The target is a hemerythrin-like domain-containing protein from Penicillium, or possibly one domain of it. The site is a largely helical surface with many charged side chains, plus a loop at the end of the chain.

Target sequence: MSIKNYLNLCLEFCENLETRHKIEETRIFPYLATRMPAFANQDQLIQQHEVIHKGLERFESHVRNCLRGNTDLRWNEIKDILDALGTTLWEHLDDEVKELGAEQTRKYWSKKDMSRIPM

The binder is a nanobody, numbered sequentially along its chain, and it starts as: DVQLVESGGGLVQAGGSLGLSCAASGTTKGFDYMGWYRQAPGKQREMVATSIVDYPPLYADSAKGRFTISRDNAKNTVYLQMNSLKPEDTAVYYCNYLYETRRFRYELYWGQGTQVTVSS

The predicted pose of the binder on its target:
């Protein structure tokens, strides 16, 4: 894989994660909030995503500077950025798994209800 | 700056009706999301109804069949018609508005709230 192809994959990753958060904030979380109190606190949910957005902005900015030739590719810098983002992302995903585990989902939702989640 | 102005709250007897409205100013953009939440004394804020662009309205189970959310995109205004009101509906009602400030980045704006009181 070329360095340019790797950096373009990094940009795709950033866009995909941002798109997921947009769908969660505008559609999935409001749907879950119809029954689940944990999803009614929109300020807190958006703030959790904001921490990830800031990490993604730092990562994307560095990748774009490398692609434009404004800075040399430095693997230690990329690794440091990715390690910090990964820690934040894993904590966020763990919290979502706890709130959306199968037992919690069955408590509030049928299979038919889950097929109606806005995507 | 985006500002939300709520109106329509008040005192009503059980079984009555109220119409709430919330107008957003300070922007010309449409909205992906406008909604109504409420908070009763000593309780957590809860979702009541949500209007999502290109998607049917969402309602909390407690509101289905009694409340209707609608929107006027030209006026950046969301409405909540509340019928068959119960004492349990007594709360401060807040509108909110999720505004896309840049691609994939959102800011959440809240109104200051309007009191709805349903007497038995």
């Amino acid at each position: 894989m070329s360095i340019k192809n790797y950096l373009n994959l990094c940009l795709e990753f950033c866009e995909n994660l941002e798109t997921r958060h947009k769908i969660e904030e505008t559609r999935i979380f409001p749907y879950l909030a119809t029954r689940m109190p944990a999803f009614a606190n929109q300020d807190q949910l958006i703030q959790q995503h904001e921490v990830i957005h800031k990490g993604l902005e730092r990562f994307e900015s560095h990748v774009r500077n490398c692609l434009r030739g404004n800075t040399d590719l430095r693997w230690n810098e990329i690794k440091d950025i990715l390690d910090a983002l990964g820690t934040t992302l894993w904590e966020h995903l763990d919290d979502e798994v706890k709130e959306l585990g199968a037992e919690q989902t069955r408590k509030y939702w049928s299979k038919k209800d889950m097929s109606r989640i806005p995507m | 700056d985006v500002q939300l102005v709520e109106s329509g709250g008040g005192l009503v007897q059980a079984g009555g009706s109220l119409g709430l409205s919330c107008a957003a100013s300070g922007t010309t953009k449409g909205f992906d999301y406008m909604g109504w939440y409420r908070q009763a004394p000593g309780k957590q804020r809860e979702m009541v109804a949500t209007s999502i662009v290109d998607y049917p309205p969402l309602y909390a189970d407690s509101a289905k069949g009694r409340f209707t959310i609608s929107r006027d995109n030209a006026k950046n205004t969301v409405y909540l018609q509340m019928n068959s009101l119960k004492p349990e509906d007594t709360a401060v009602y807040y509108c909110n508005y999720l505004y896309e400030t840049r691609r994939f980045r959102y800011e959440l704006y809240w109104g200051q709230g309007t009191q709805v009181t349903v007497s038995s």

Every structure and binding effect here is computed, not measured. Each mutant is built on the working design, the best so far, and compared with it.

## Mutant 1: L58N and F104Y

Predicted binding after L58N and F104Y is weaker. In the starting nanobody, L58 in CDR2 rests on the target's P30 and Y31, while F104 in CDR3 lies against E15, E18, T19 and K22. The mutant cannot be placed reliably. Polar asparagine may suit the proline and aromatic ring poorly, but either substitution could be responsible.

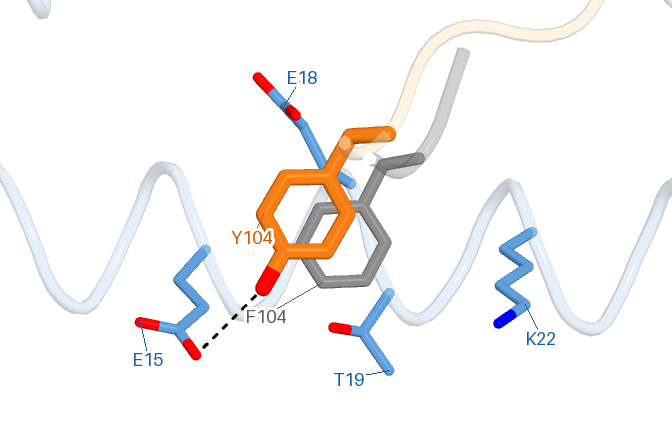
F104Y near the target's E15, E18, T19 and K22, with the old side chain gray, the new one orange and target residues blue. Each close-up shows one of several predicted models, with close polar atoms joined by dashes; the description keeps to bonds found in a majority of the models.

## Mutant 2: Y55W and Y106R

The Y55W and Y106R mutant is predicted to be an improvement. In CDR2, W55 gives up tyrosine's hydrogen bond to the backbone of the target's R116, but touches R27 as well as P118. In CDR3, R106 trades contact with the target's T26 for a salt bridge to E25, and the binder's E100 now pairs with the target's K22. A broader ring and better charge matching could both help. Both substitutions enter the working design.

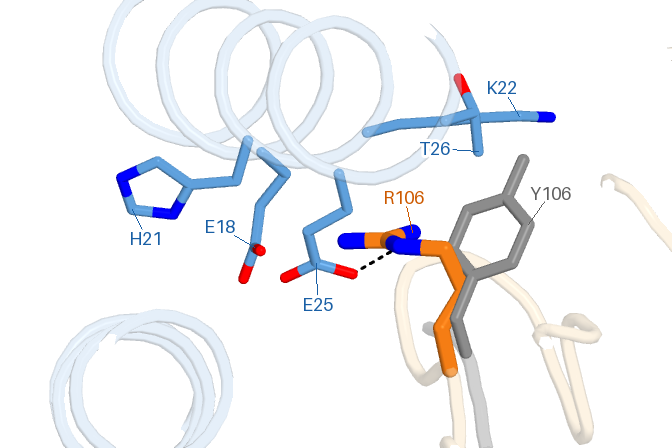
Y106R among the target's E18, H21, K22, E25 and T26.

## Mutant 3: L98D and L108I

On this prediction, L98D and L108I would make binding much weaker. Both leucines are in CDR3, with L98 against the target's E25 and T26, and L108 against Q42, D43 and I46. No dependable pose emerges. An aspartate beside the target's E25 would bring like charges together, a plausible cause.

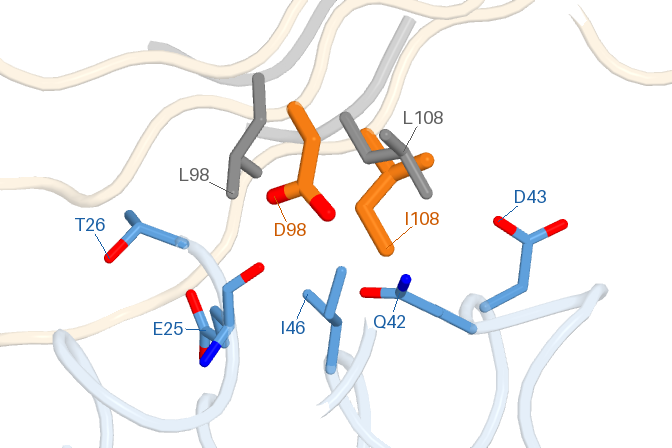
L98D and L108I, laid onto the earlier pose, with the target's E25, T26, Q42, D43 and I46.

## Mutant 4: D54A and L98I

With D54A and L98I, predicted affinity trails that of the working design. Position 54 in CDR2 has no lasting target contact either way. I98 still touches the target's E25 but swaps T26 for I46, and the binder's R102 loses its salt bridge to E57. Isoleucine's branching may shift CDR3, though an indirect effect of D54A is possible.

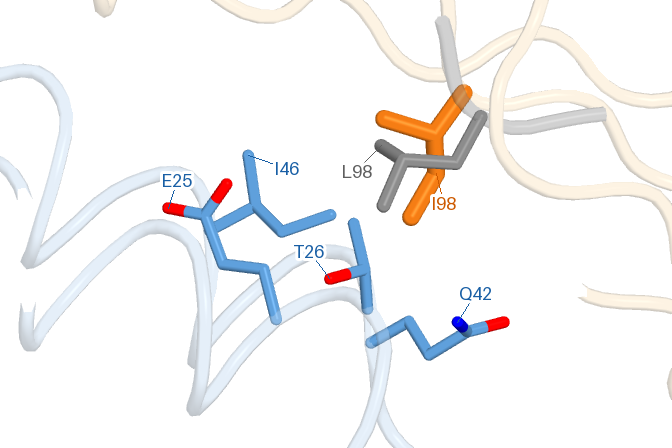
L98I beside the target's E25, T26, Q42 and I46.

## Mutant 5: D32L and R105H

Carrying D32L and R105H, the nanobody is predicted to bind more strongly. In CDR1, L32 keeps the contact with the target's T26 and adds K22, while removing a negative charge from an acidic neighborhood. In CDR3, H105 replaces arginine's salt bridges to the target's E50 and E57 with hydrogen bonds, and the binder's R103 gains a salt bridge to E60. The credit cannot be divided, and both substitutions are kept.

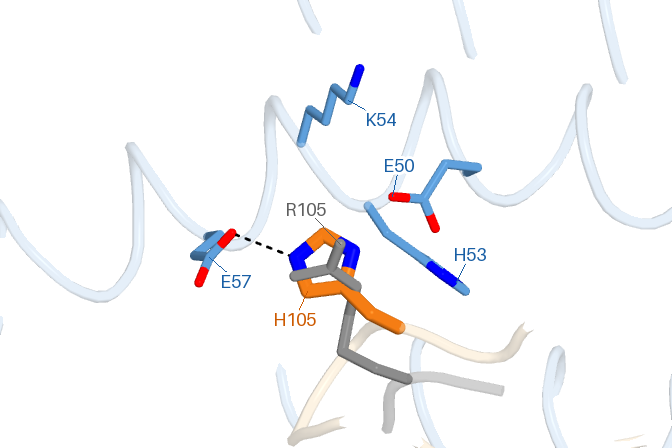
R105H with the target's E50, H53, K54 and E57.

## Mutant 6: F104M and L108E

F104M with L108E is strongly destabilizing for the modelled complex. By now the binder's F104 sits against the target's E18, H53, L56, E57 and E60, with backbone hydrogen bonds to E18 and H53. Methionine lacks its flat ring, and glutamate at 108 would put a negative charge beside the target's D43. Either might explain why the mutant finds no convincing pose.

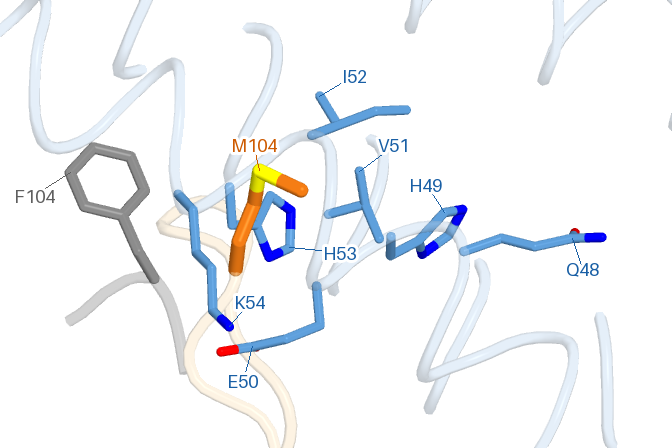
F104M, laid onto the earlier pose, with the target's stretch from Q48 to K54.

## Mutant 7: Y59L and L108I

Binding after Y59L and L108I is predicted to be about the same, so the working design stands. Position 59 in CDR2 only grazes the target's T34 either way, and I108 preserves leucine's contacts with Q42, D43 and I46. This tolerance suggests that L98D was the main problem in mutant 3.

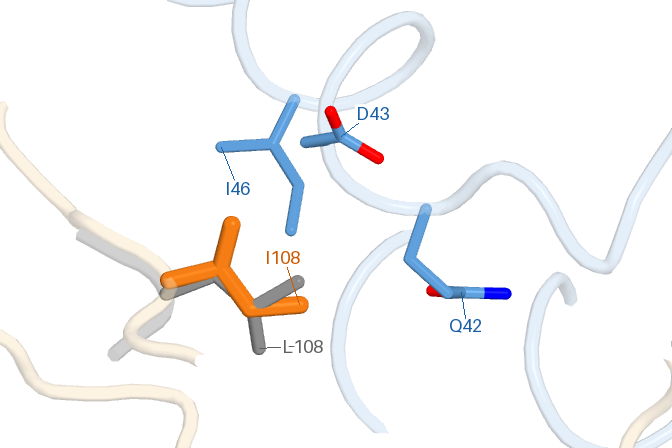
L108I against the target's Q42, D43 and I46.

## Mutant 8: Y33F and R106S

The computed verdict on Y33F and R106S is strongly detrimental. Without its hydroxyl, F33 in CDR1 loses the hydrogen bond to the target's Q42; it also leaves T26, retaining only P30. The binder's R106 had formed salt bridges with the target's E18 and E25, whereas short, neutral serine only hydrogen-bonds to E25. Both losses may matter.

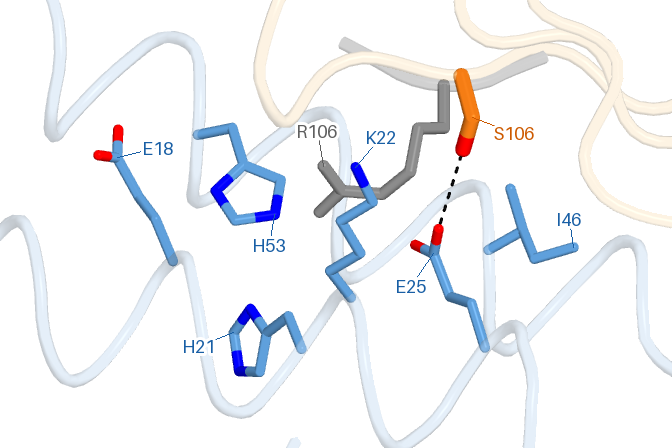
R106S with the target's E18, H21, K22, E25, I46 and H53.

## Mutant 9: Y99R and F104Y

Y99R and F104Y would, as modelled, strengthen binding, and both join the working design. Y104 keeps phenylalanine's contacts and adds a hydrogen bond to the target's E60. Position 99 in CDR3 makes no persistent contact, though arginine could help through longer-range attraction to this acidic surface. F104Y also appeared in mutant 1, but with another partner substitution and with position 104 in different surroundings.

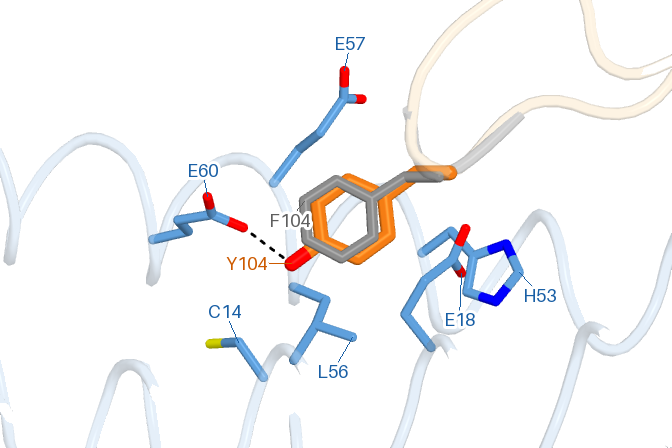
F104Y among the target's C14, E18, H53, L56, E57 and E60.

## Mutant 10: E100Q and H105K

The affinity expected from E100Q and H105K falls below that of the working design. The nanobody adopts a different pose. In CDR3, Q100 loses the salt bridge to the target's K22 and merely brushes E25, while K105 abandons the hydrogen bonds to E50 and E57 and only skims Q42. Arginine once paired with those glutamates, so positive charge alone is an unlikely explanation.

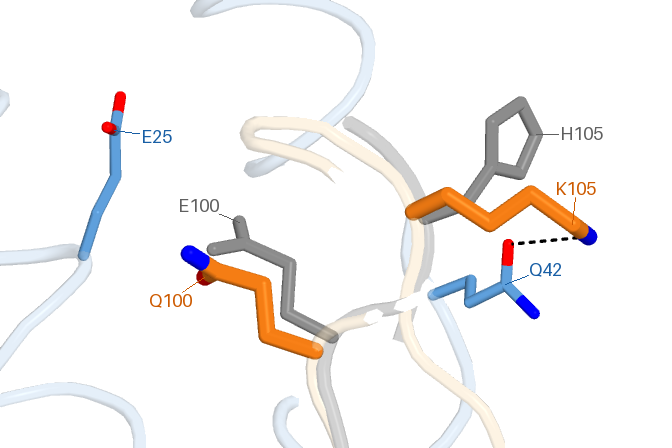
E100Q and H105K near the target's E25 and Q42, with the old binder laid onto the new pose.

## Mutant 11: E100Q and R103K

With E100Q and R103K, the nanobody is predicted to bind much as the working design does. Q100 hydrogen-bonds to the target's E18 and K22, perhaps offsetting the lost salt bridge by relieving repulsion from E18. In CDR3, K103 keeps arginine's salt bridges to the target's E15 and E60, though it lies near the positive R64. In hindsight, H105K looks the likelier cause of mutant 10's decline.

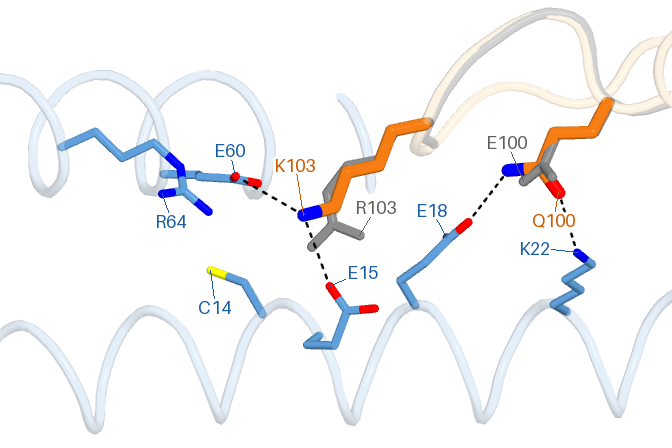
R103K and E100Q with the target's C14, E15, E18, K22, E60 and R64.

## Mutant 12: P57D and R103K

P57D with R103K is essentially neutral for predicted binding. Neither proline nor aspartate at this CDR2 position holds a contact with the target, and K103 again pairs with the target's E15 and E60. The working design is unchanged.

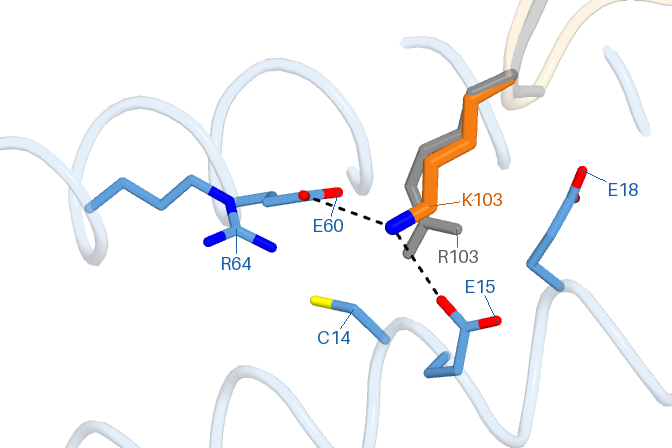
R103K near the target's C14, E15, E18, E60 and R64.

## Mutant 13: K29D and R103K

Modelled binding after K29D and R103K stays about level, and neither is adopted. Position 29 in CDR1 does not engage the target, which probably explains why reversing its charge is tolerated. K103 still reaches the target's E15 and E60.

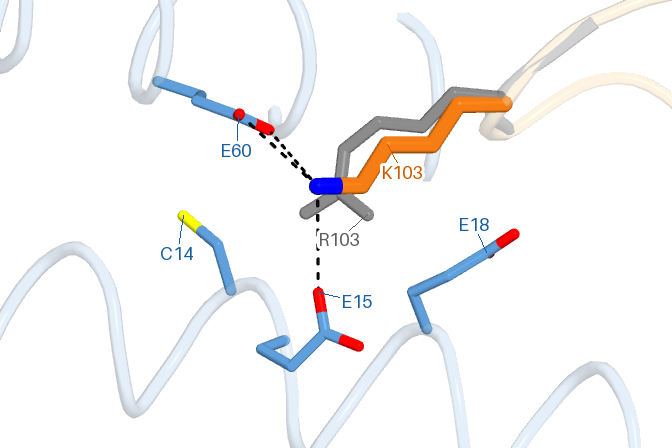
R103K beside the target's C14, E15, E18 and E60.

## Mutant 14: L98R and L108V

The L98R and L108V mutant is judged highly detrimental to predicted binding. L98 only lightly touched the target's E25, T26 and I46, whereas R98 presses on I46 and hydrogen-bonds to Q42. The binder's Y33 and framework Y37 lose their hold on Q42, so arginine may be displacing them. Meanwhile the smaller V108 loses the target's Q42 and D43 and scarcely reaches I46.

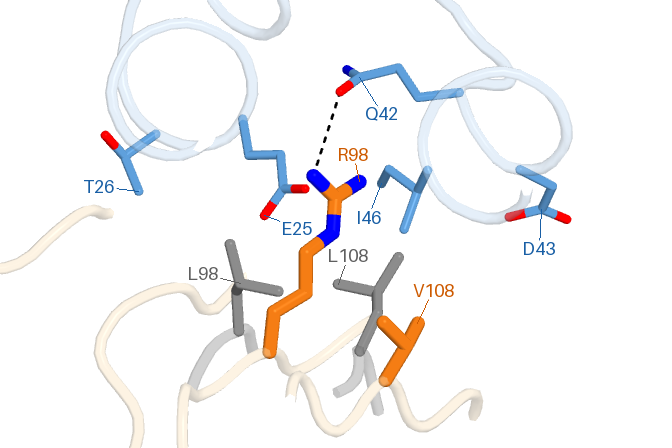
L108V and L98R with the target's E25, T26, Q42, D43 and I46.

## Mutant 15: F31L and R103K

On this prediction, F31L and R103K would make little difference, and the working design stays. Position 31 in CDR1 has no regular target contact with either side chain. K103 once more bridges the target's E15 and E60, suggesting that either positive residue serves there.

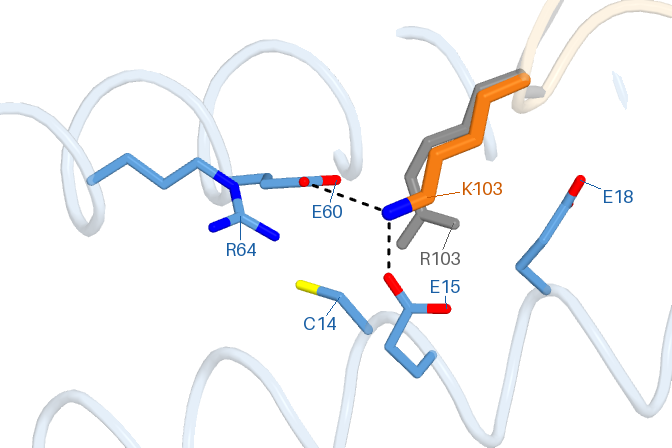
R103K with the target's C14, E15, E18, E60 and R64.

## Mutant 16: E100N and R106K

Computed affinity with E100N and R106K falls far behind that of the working design. The binder's E100 had paired with the target's K22, and R106 with E18 and E25, but the mutant has no trustworthy pose. Lysine keeps the charge yet may not span those glutamates as arginine's broad tip does. Asparagine may also be too short to reach K22.

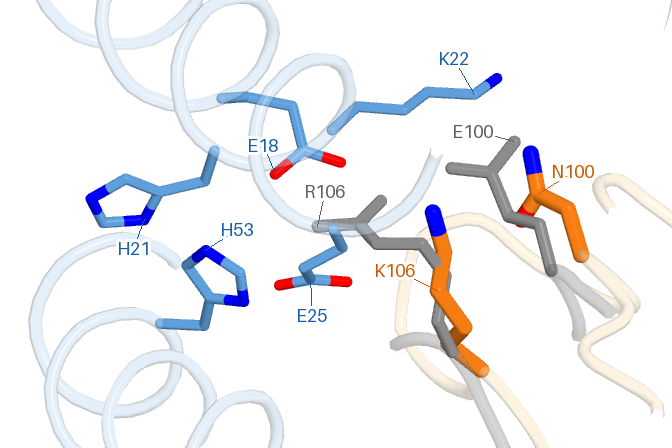
R106K and E100N, laid onto the earlier pose, with the target's E18, H21, K22, E25 and H53.

## Mutant 17: L32F and R106L

Carrying L32F and R106L, the nanobody is expected to bind far more weakly. F32 keeps the contact with the target's T26 and adds K22. L106 still touches the target's E25 but cannot form salt bridges to it or E18. Every mutant that replaces R106 fares much worse, which implicates that loss, although each carries another substitution too.

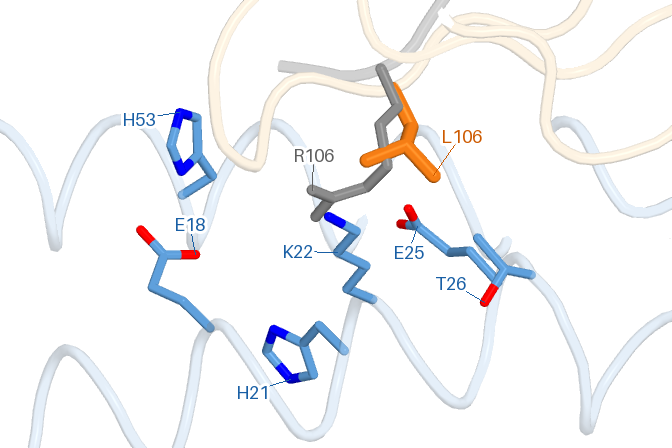
R106L among the target's E18, H21, K22, E25, T26 and H53.

## The final design

The best design is mutant 9, which carries D32L, Y55W, Y99R, F104Y, R105H and Y106R. It is predicted to bind far better than the start, with moderate confidence in the modelled interface.

Final sequence: DVQLVESGGGLVQAGGSLGLSCAASGTTKGFLYMGWYRQAPGKQREMVATSIVDWPPLYADSAKGRFTISRDNAKNTVYLQMNSLKPEDTAVYYCNYLRETRRYHRELYWGQGTQVTVSS

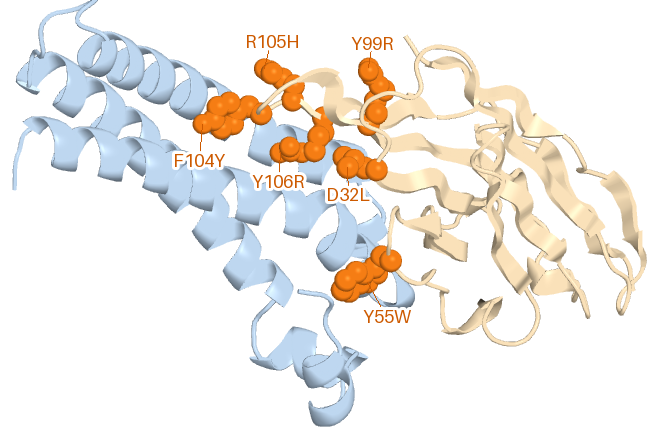
The final complex, with the target pale blue, the binder pale orange and side chains that differ from the start as orange spheres.

## What this target wants

The predictions favor a CDR3 that complements the target's glutamates, though paired substitutions make individual preferences inferences. That means arginine at 106 for E18 and E25, arginine or lysine at 103 for E15 and E60, and histidine at 105 for E50 and E57, which R102 also reaches. Position 104 suits an aromatic ring against the target's H53 and L56, with tyrosine also bonding to E60. Glutamate or glutamine at 100 can engage the target's K22.

Elsewhere, the models favor leucine at 32 against the target's T26, tyrosine at 33 for Q42, tryptophan at 55 against R27 and P118, and leucine at 58 against P30 and Y31. Leucine is preferred at 98, and leucine or isoleucine at 108. Binder positions 29, 31, 57 and 59 appear permissive.

The changes to avoid, on these predictions, are replacing R106, putting lysine at 105, removing the ring at 104 or the hydroxyl at 33, introducing charge at 98, and making 108 acidic or smaller.